A tryptophan on a β-strand, with other aromatic residues, cysteines and acidic loops around it, marks our site on the target, a CENP-V/GFA domain-containing protein from Dothideomycetes.

Target sequence: MAQSSDTTGPVTAACHCGAVKITVSRKPKEINECQCTLCRRYRAAWAYYDPTDVDVLVMNDTQPREYLWGDREIRFRFCGACGCVTHWRSVDEGGQEMGVNTRMMHPDLLRDANRKVDNEQLSVPLKSRDSAHPEDQARYL

Our starting minibinder, 78 residues long: MPSMAERLRIFREIYREVRETGEPYEEVLERFRREYGGRAAFSKNAQRDVRVFFERIGADASEEELEEFFDRIRERNR

Co-folded model of the target and the binder:
Amino acid sequence: MAQSSDTTGPVTAACHCGAVKITVSRKPKEINECQCTLCRRYRAAWAYYDPTDVDVLVMNDTQPREYLWGDREIRFRFCGACGCVTHWRSVDEGGQEMGVNTRMMHPDLLRDANRKVDNEQLSVPLKSRDSAHPEDQARYL
Amino acid sequence: MPSMAERLRIFREIYREVRETGEPYEEVLERFRREYGGRAAFSKNAQRDVRVFFERIGADASEEELEEFFDRIRERNR
């Protein structure tokens, strides 16, 4: 039973198949829709938490999978069975922040959250920067 | 991803404080570590970019030069 009365109780998120379950200490107050080329493809909507407020349980024999790019500071984790991008963790083990993809939460939990679209990475024009290295060209799409 | 807007905002604050106070950037950076340490927007790589900027370009860089440096960070994380 989902409880949507306020922001004080823990809430649960899960990938589509249920193999990755996430419990966070409270529902999100803010949601960041990062528009970098990776997050745009994921269509991810991030809420940020201290890792001590987040419990990630991997059910079944699903092997965790991850992807790194850019500065390679962030491990984007996804369900090995259904492919849902569930969360990210810092490569730095001392990091005090992680991202939970609120697409994995029931939409009623998100109704009161403030949404922000973050276009900062896209403010660099594609033209004339000599930035379209062959191995990086997908990121300009 | 962690907020790139927040990452660059913190960087701008450091840049402006170094210019306003005339202190070595490492002293300003250390105060910001105490305030923002642990945040993903102020990661070790974010702090390294601050160091690279001050060591290679310098505290007398213009705001335009800072924004050009930011474009490198933006592009790397596009």

Every structure here is a model, and every verdict on binding is a prediction drawn from it, not a measurement. Swaps always refer to the binder, and each variant is compared with the baseline, the best design so far.

Q: What would you expect from putting A59P into the binder?

A: Expect roughly unchanged binding. This loop position makes no lasting contact with the target as alanine or as proline, and loops can often accommodate proline's rigid ring. The starting design remains our baseline.

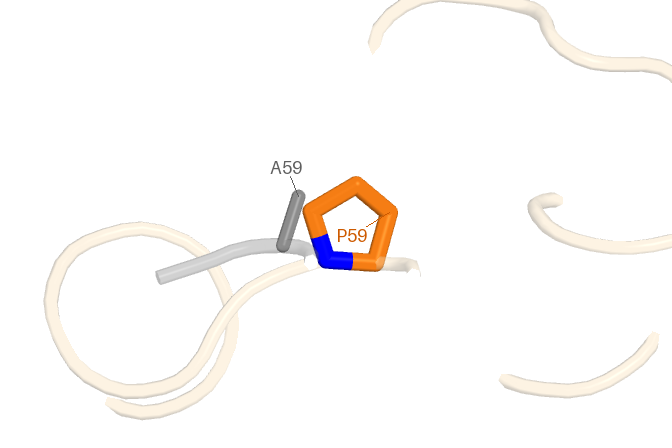
The A59P swap, old side chain gray and new one orange, with no target residue (blue in close-ups) near enough to draw. Here and below, any dashes link polar atoms that lie close in one sampled model; the text follows the consensus of the predictions, so the two can differ.

Q: Which better describes the variant with M1L, P2I, G38N and N45H: stronger than the baseline, or weaker?

A: Far weaker, by prediction. In the baseline, binder M1 rests against the target's cysteines and F76, and binder P2 against target I74 and W88. Binder G38 pairs backbones with target Q96, while binder N45 hydrogen-bonds to target D71 and E73. The variant cannot be placed reliably, and we cannot single out a culprit.

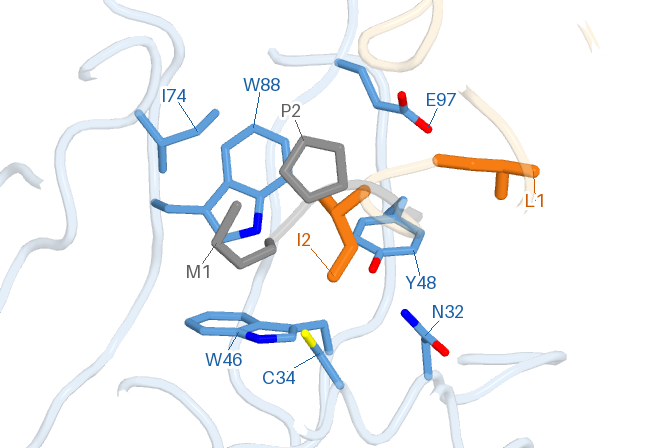
M1L and P2I, laid onto the earlier design's pose, near target C34, Y48, I74 and W88.

Q: How do R74F and E75D look for binding?

A: Poor; predicted binding deteriorates sharply. Binder R74, in helix 4, forms a salt bridge with target E120 and a hydrogen bond with target S123, and binder E75 hydrogen-bonds to target Y140. Phenylalanine has no charge and aspartate has less reach, which may be why no convincing pose emerges.

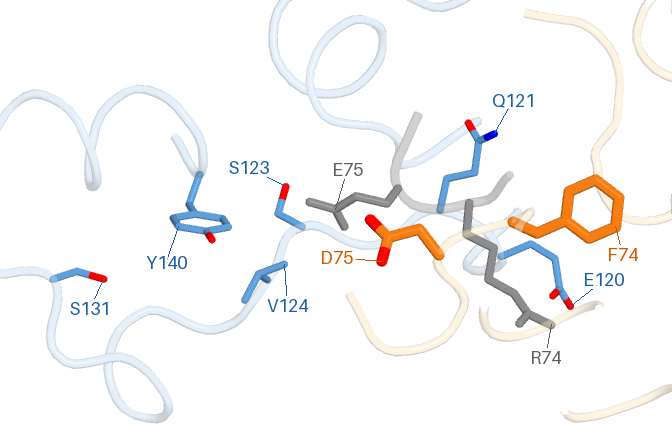
R74F and E75D beside target E120, S123, V124 and Y140.

Q: Does R74F alone make this a weaker binder?

A: Yes, it is predicted to be weaker, and its placement is again uncertain. An aromatic ring probably cannot replace arginine beside the target's acidic E120. The penalty is smaller than for the pair, suggesting that E75D adds harm there.

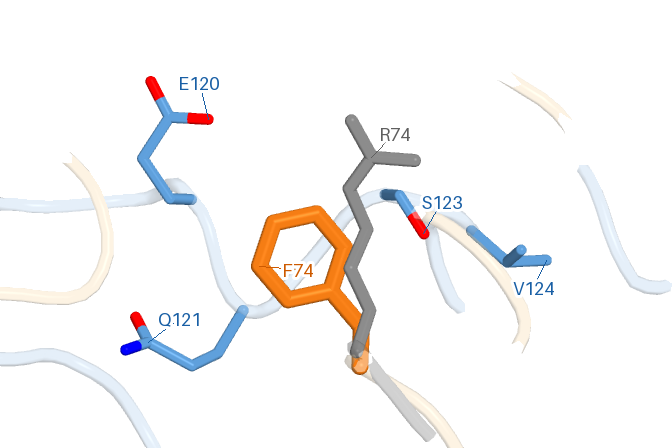
R74F with target E120, Q121, S123 and V124.

Q: Would trading the baseline for a variant with M1H, A5H, A46F and F70L improve our design?

A: Yes, a predicted improvement, and all four swaps carry forward. Binder H1 gives up methionine's contacts with the cysteines, hydrogen-bonding instead to target E73 and lying against target I74. In helix 1, binder H5 hydrogen-bonds to target E120, which alanine only grazed. Binder F46 and L70 have no regular target partner. Histidines donating to carboxylates make a tempting explanation, but this variant cannot apportion the credit.

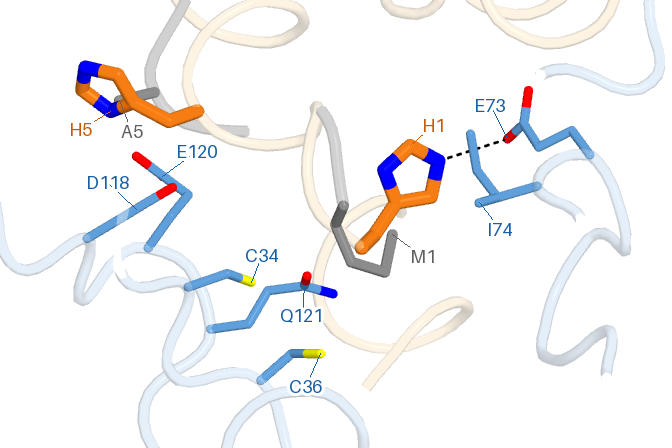
M1H and A5H among target C34, C36, E73, I74 and E120.

Q: Does pairing R7I with R76N improve binding, or is it a liability?

A: It is a large liability in the model. Binder R7 and R76 form salt bridges with target E73 and D71 respectively, and neither replacement keeps hold of the target. Binder N77 also loses its hydrogen bonds to target D71. This acidic loop seems to want positive partners.

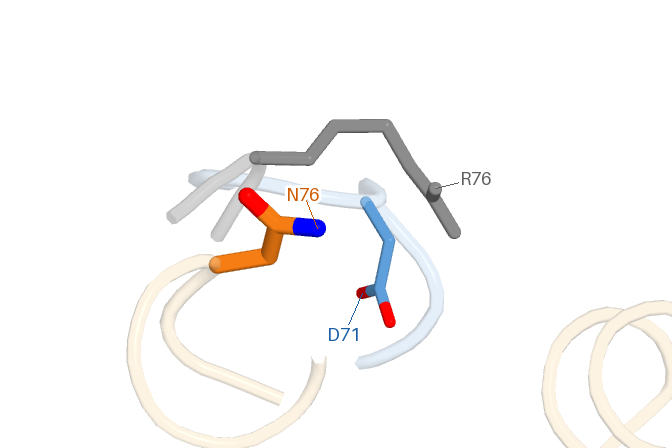
R76N next to target D71.

Q: What should we expect if A40K is applied?

A: Expect weaker binding. Binder A40, in a loop, touches target W88 and uses its backbone to hydrogen-bond to target E97. Lysine keeps the tryptophan contact but exchanges that bond for a salt bridge to the same glutamate. A flexible charge pair may be worth less here than a well-placed backbone bond.

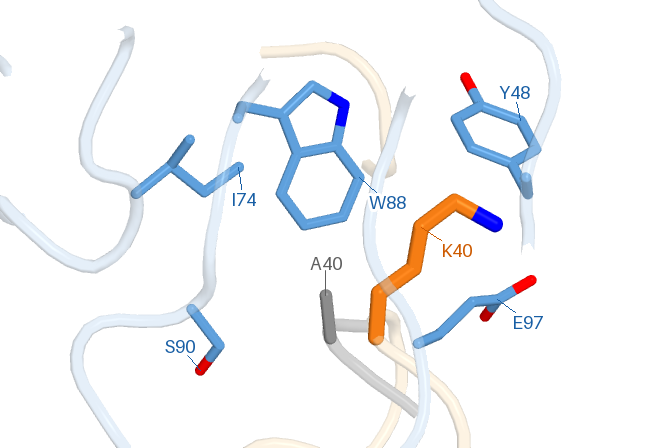
A40K near target Y48, W88 and E97.

Q: Is the variant with R7Y and R78A a stronger binder than the baseline, or a weaker one?

A: A much weaker one, as computed. Tyrosine cannot reproduce binder R7's salt bridge to target E73, and alanine cannot supply the hydrogen bond from binder R78's side chain to the backbone of target L122. Either loss could matter, but there is no trustworthy pose to inspect.

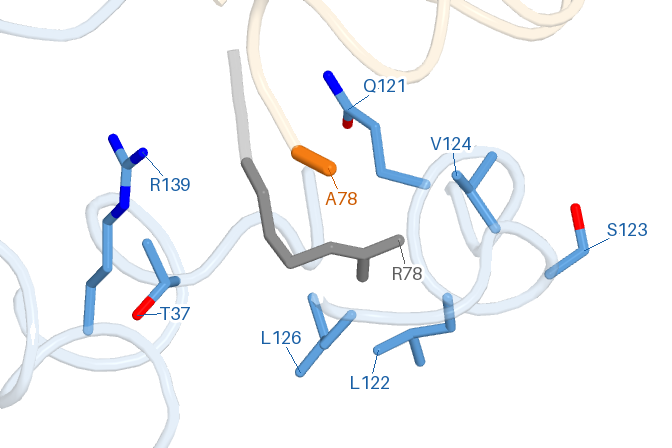
R78A with target T37, Q121, L122 and R139.

Q: How does the combination of S3L and K44F look?

A: Unremarkable, with predicted binding about the same. Binder L3 settles against target I74 and W88, where serine made little contact, while binder F44 loses the backbone hydrogen bond that lysine made to target D92. Gain and loss may cancel, or both may be minor. The baseline stands.

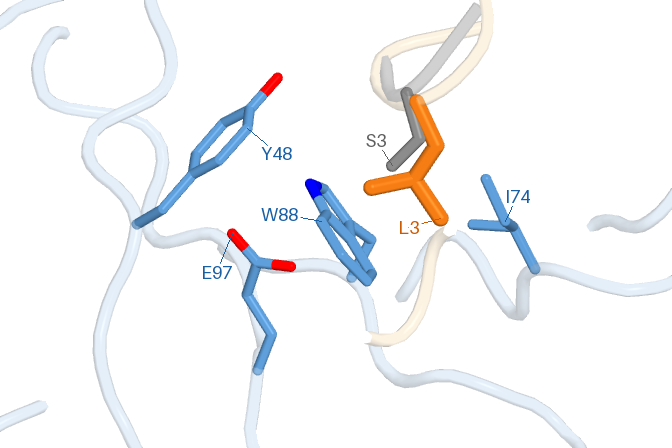
S3L beside target Y48, I74, W88 and E97.

Q: Does R9K weaken the binder?

A: No, it is predicted to strengthen it, and the swap joins the baseline. Neither arginine nor lysine at this helix 1 position touches the target consistently, so the contacts do not explain the gain.

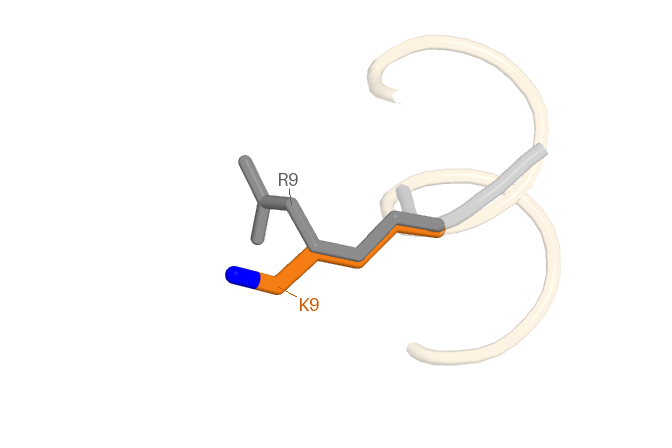
R9K, with no target residue close enough to appear.

Q: Would moving to a variant with H1N and M4L be a step forward?

A: No, a predicted setback. Binder N1 hydrogen-bonds to target E73 but lacks histidine's contact with target I74. Binder L4 still meets target Q121 but, unlike methionine, misses target E120. Thinner packing at either position could account for the decline.

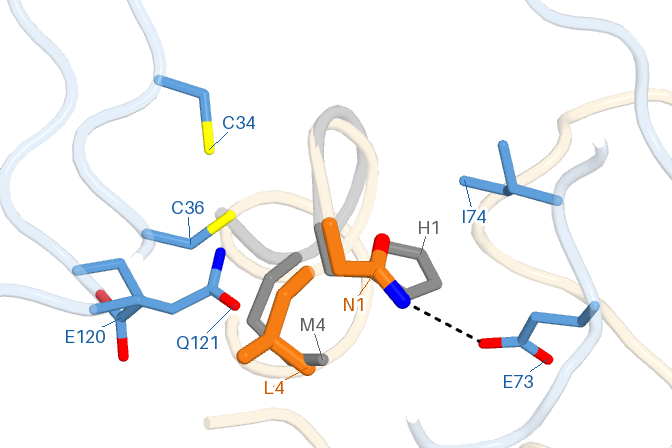
H1N and M4L near target E73, I74, E120 and Q121.

Q: Do S3A and E65A together help binding, or hurt it?

A: They help, according to the model, and both are kept. Binder position 3 only skims the target before and after, and position 65 has no stable contact. Elsewhere, binder H1 gains packing against target E73 as binder N45 loses it. These small shifts offer no clear explanation.

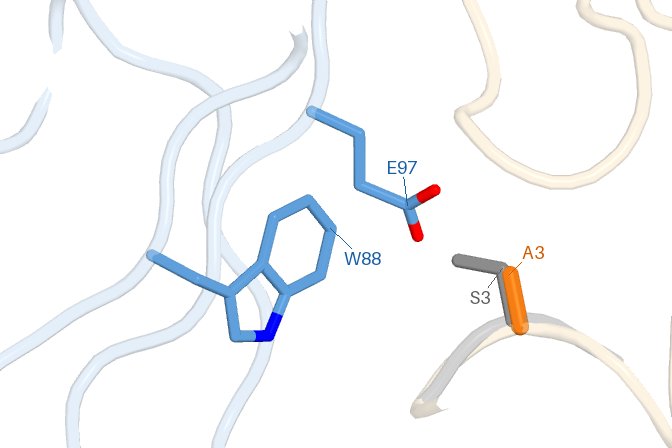
S3A with target W88 and E97.

Q: What would you expect from R7K together with R78N?

A: Expect much stronger binding; this becomes the baseline. Binder K7 preserves the salt bridge to target E73. At the binder's C-terminus, where arginine was engaging target T37, asparagine's amide hydrogen-bonds to the backbones of target T37 and Q121, and its own backbone bonds to target W69 and R139. The compact polar residue plausibly fits better, though neither swap is tested alone.

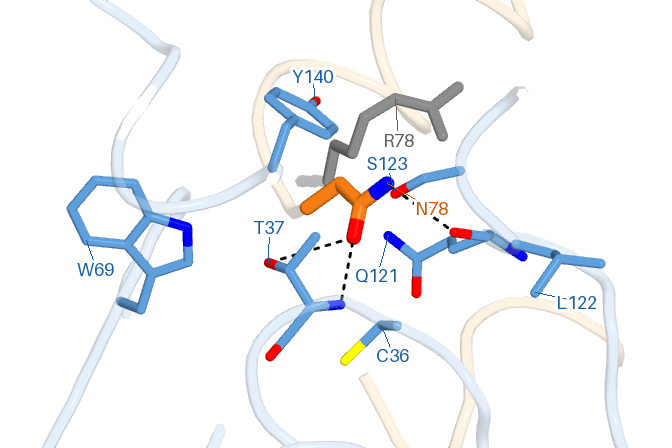
R78N among target T37, W69, Q121 and Y140.

Q: With P2R, K7L, L8I and A40L, do we have a stronger binder or a weaker one?

A: A far weaker one is predicted. Binder P2 nestles among target W46, I74, F76 and W88; arginine abandons those aromatics for target E73 and E97. Binder L7 loses lysine's salt bridge, binder L40 shifts from target W88 and E97 to Y48, and binder I8 still touches target E120. The blame cannot be divided, but new salt bridges evidently do not rescue the variant.

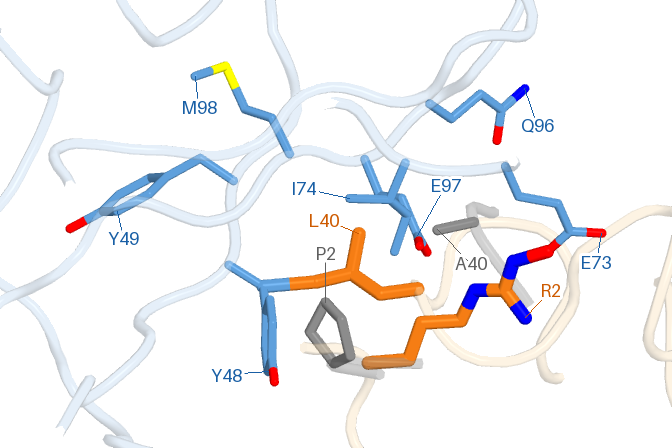
P2R and A40L near target Y48, E73, I74 and E97.

Q: How are the prospects for H1M with H5S?

A: Poor, with a steep fall in modelled binding. Binder M1 returns to target C34, C36 and F76, leaving target E73 and Q121. Binder S5 hydrogen-bonds to target D118 instead of E120, and binder P2 loses its hold on target W46, Y48 and F76. The whole N-terminus appears to shift.

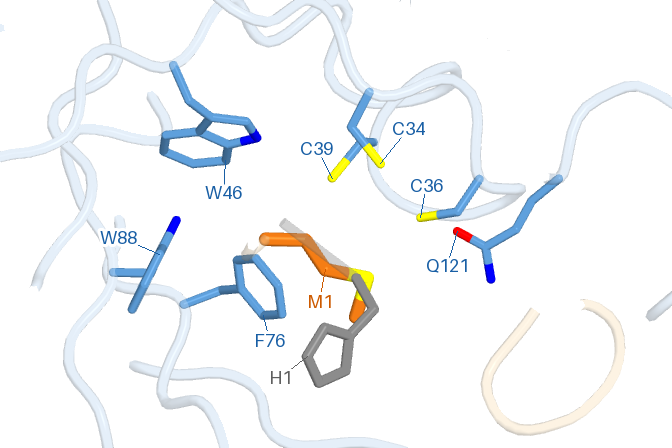
H1M with target C34, C36, F76 and W88.

Q: Does H1M by itself make the binder weaker?

A: Yes, far weaker in the prediction. Methionine lies against target I74 and F76, but its side chain cannot hydrogen-bond to target E73, and the backbone bond to target Q121 disappears too. Histidine probably suits this spot because it offers hydrogen bonding and packing at once.

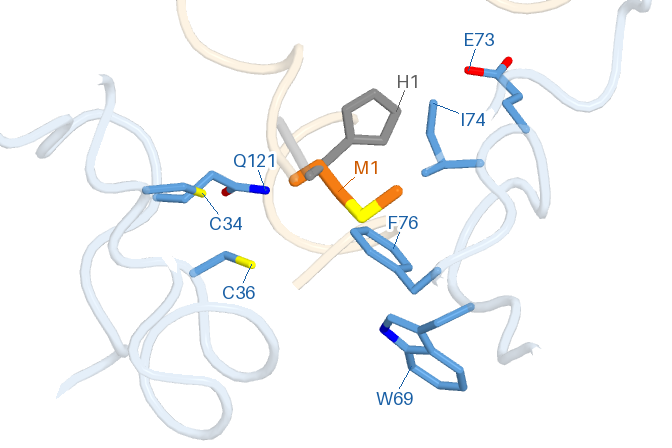
H1M beside target E73, I74, F76 and Q121.

Q: Would replacing the baseline with the L8Y variant improve matters?

A: No, it is a large computed setback. Tyrosine contacts target E120 as leucine does, and binder R12 even gains a salt bridge there. Yet binder M4 loses its packing on that glutamate, and binder H5 and R74 lose hydrogen bonds to it. The bulkier ring may displace its neighbours.

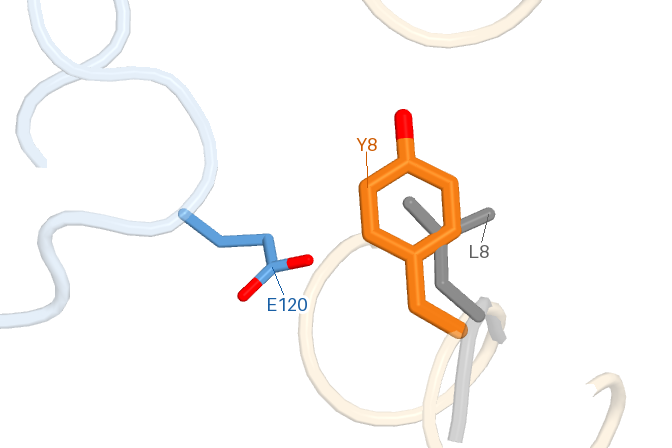
L8Y next to target E120.

Q: Is H5S alone an improvement or a liability?

A: Neither; it is predicted to be about neutral, so histidine stays. Serine still touches target E120 but makes no hydrogen bond to it, suggesting that this bond is dispensable. That points to H1M as the main problem in the earlier pair.

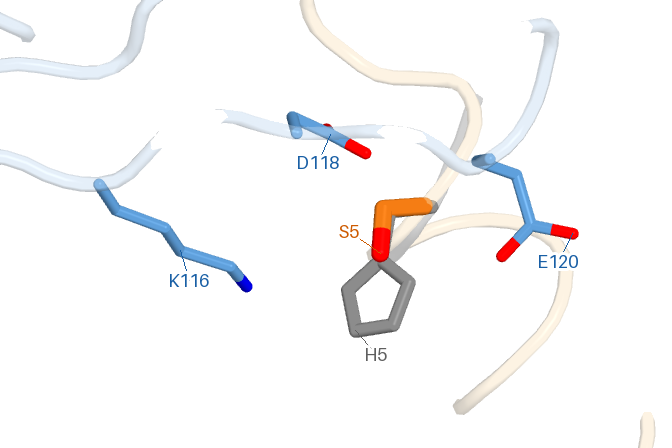
H5S with target K116, D118 and E120.

The best design overall carries M1H, S3A, A5H, R7K, R9K, A46F, E65A, F70L and R78N. It is predicted to bind far better than the start, with a confidently modelled interface.

Final sequence: HPAMHEKLKIFREIYREVRETGEPYEEVLERFRREYGGRAAFSKNFQRDVRVFFERIGADASEEALEEFLDRIRERNN

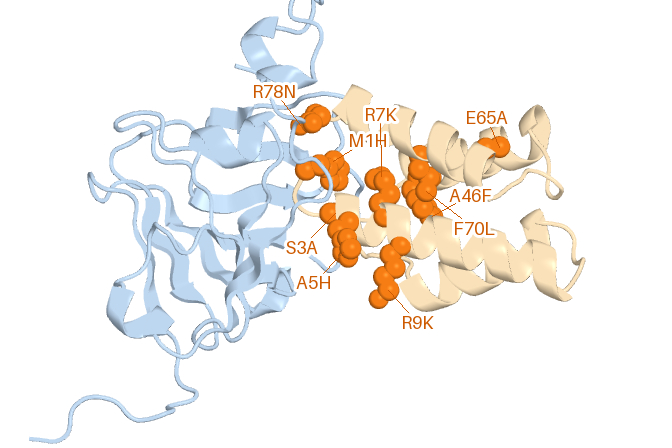
The final complex, target pale blue and binder pale orange, with side chains that differ from the start as orange spheres.

So what does this target want? At the binder's N-terminus, the predictions favor histidine at position 1, spanning target E73 and I74. They also favor a small residue at binder position 40 beside target W88, and leucine over tyrosine at binder position 8. Proline at binder position 2 seems to suit the aromatic pocket, though it is only ever changed alongside other residues.

For the acidic loops, the predictions favor positive partners: binder R74 for target E120 and, on the evidence of combined swaps, binder K7 for target E73 and binder R76 for target D71. Asparagines at binder positions 45, 77 and 78 add hydrogen bonds to the target's backbone in the best model.

They argue against methionine at binder position 1, uncharged replacements for those basic residues, extra bulk at positions 8 and 40, and new salt bridges bought at the cost of existing packing or backbone hydrogen bonds.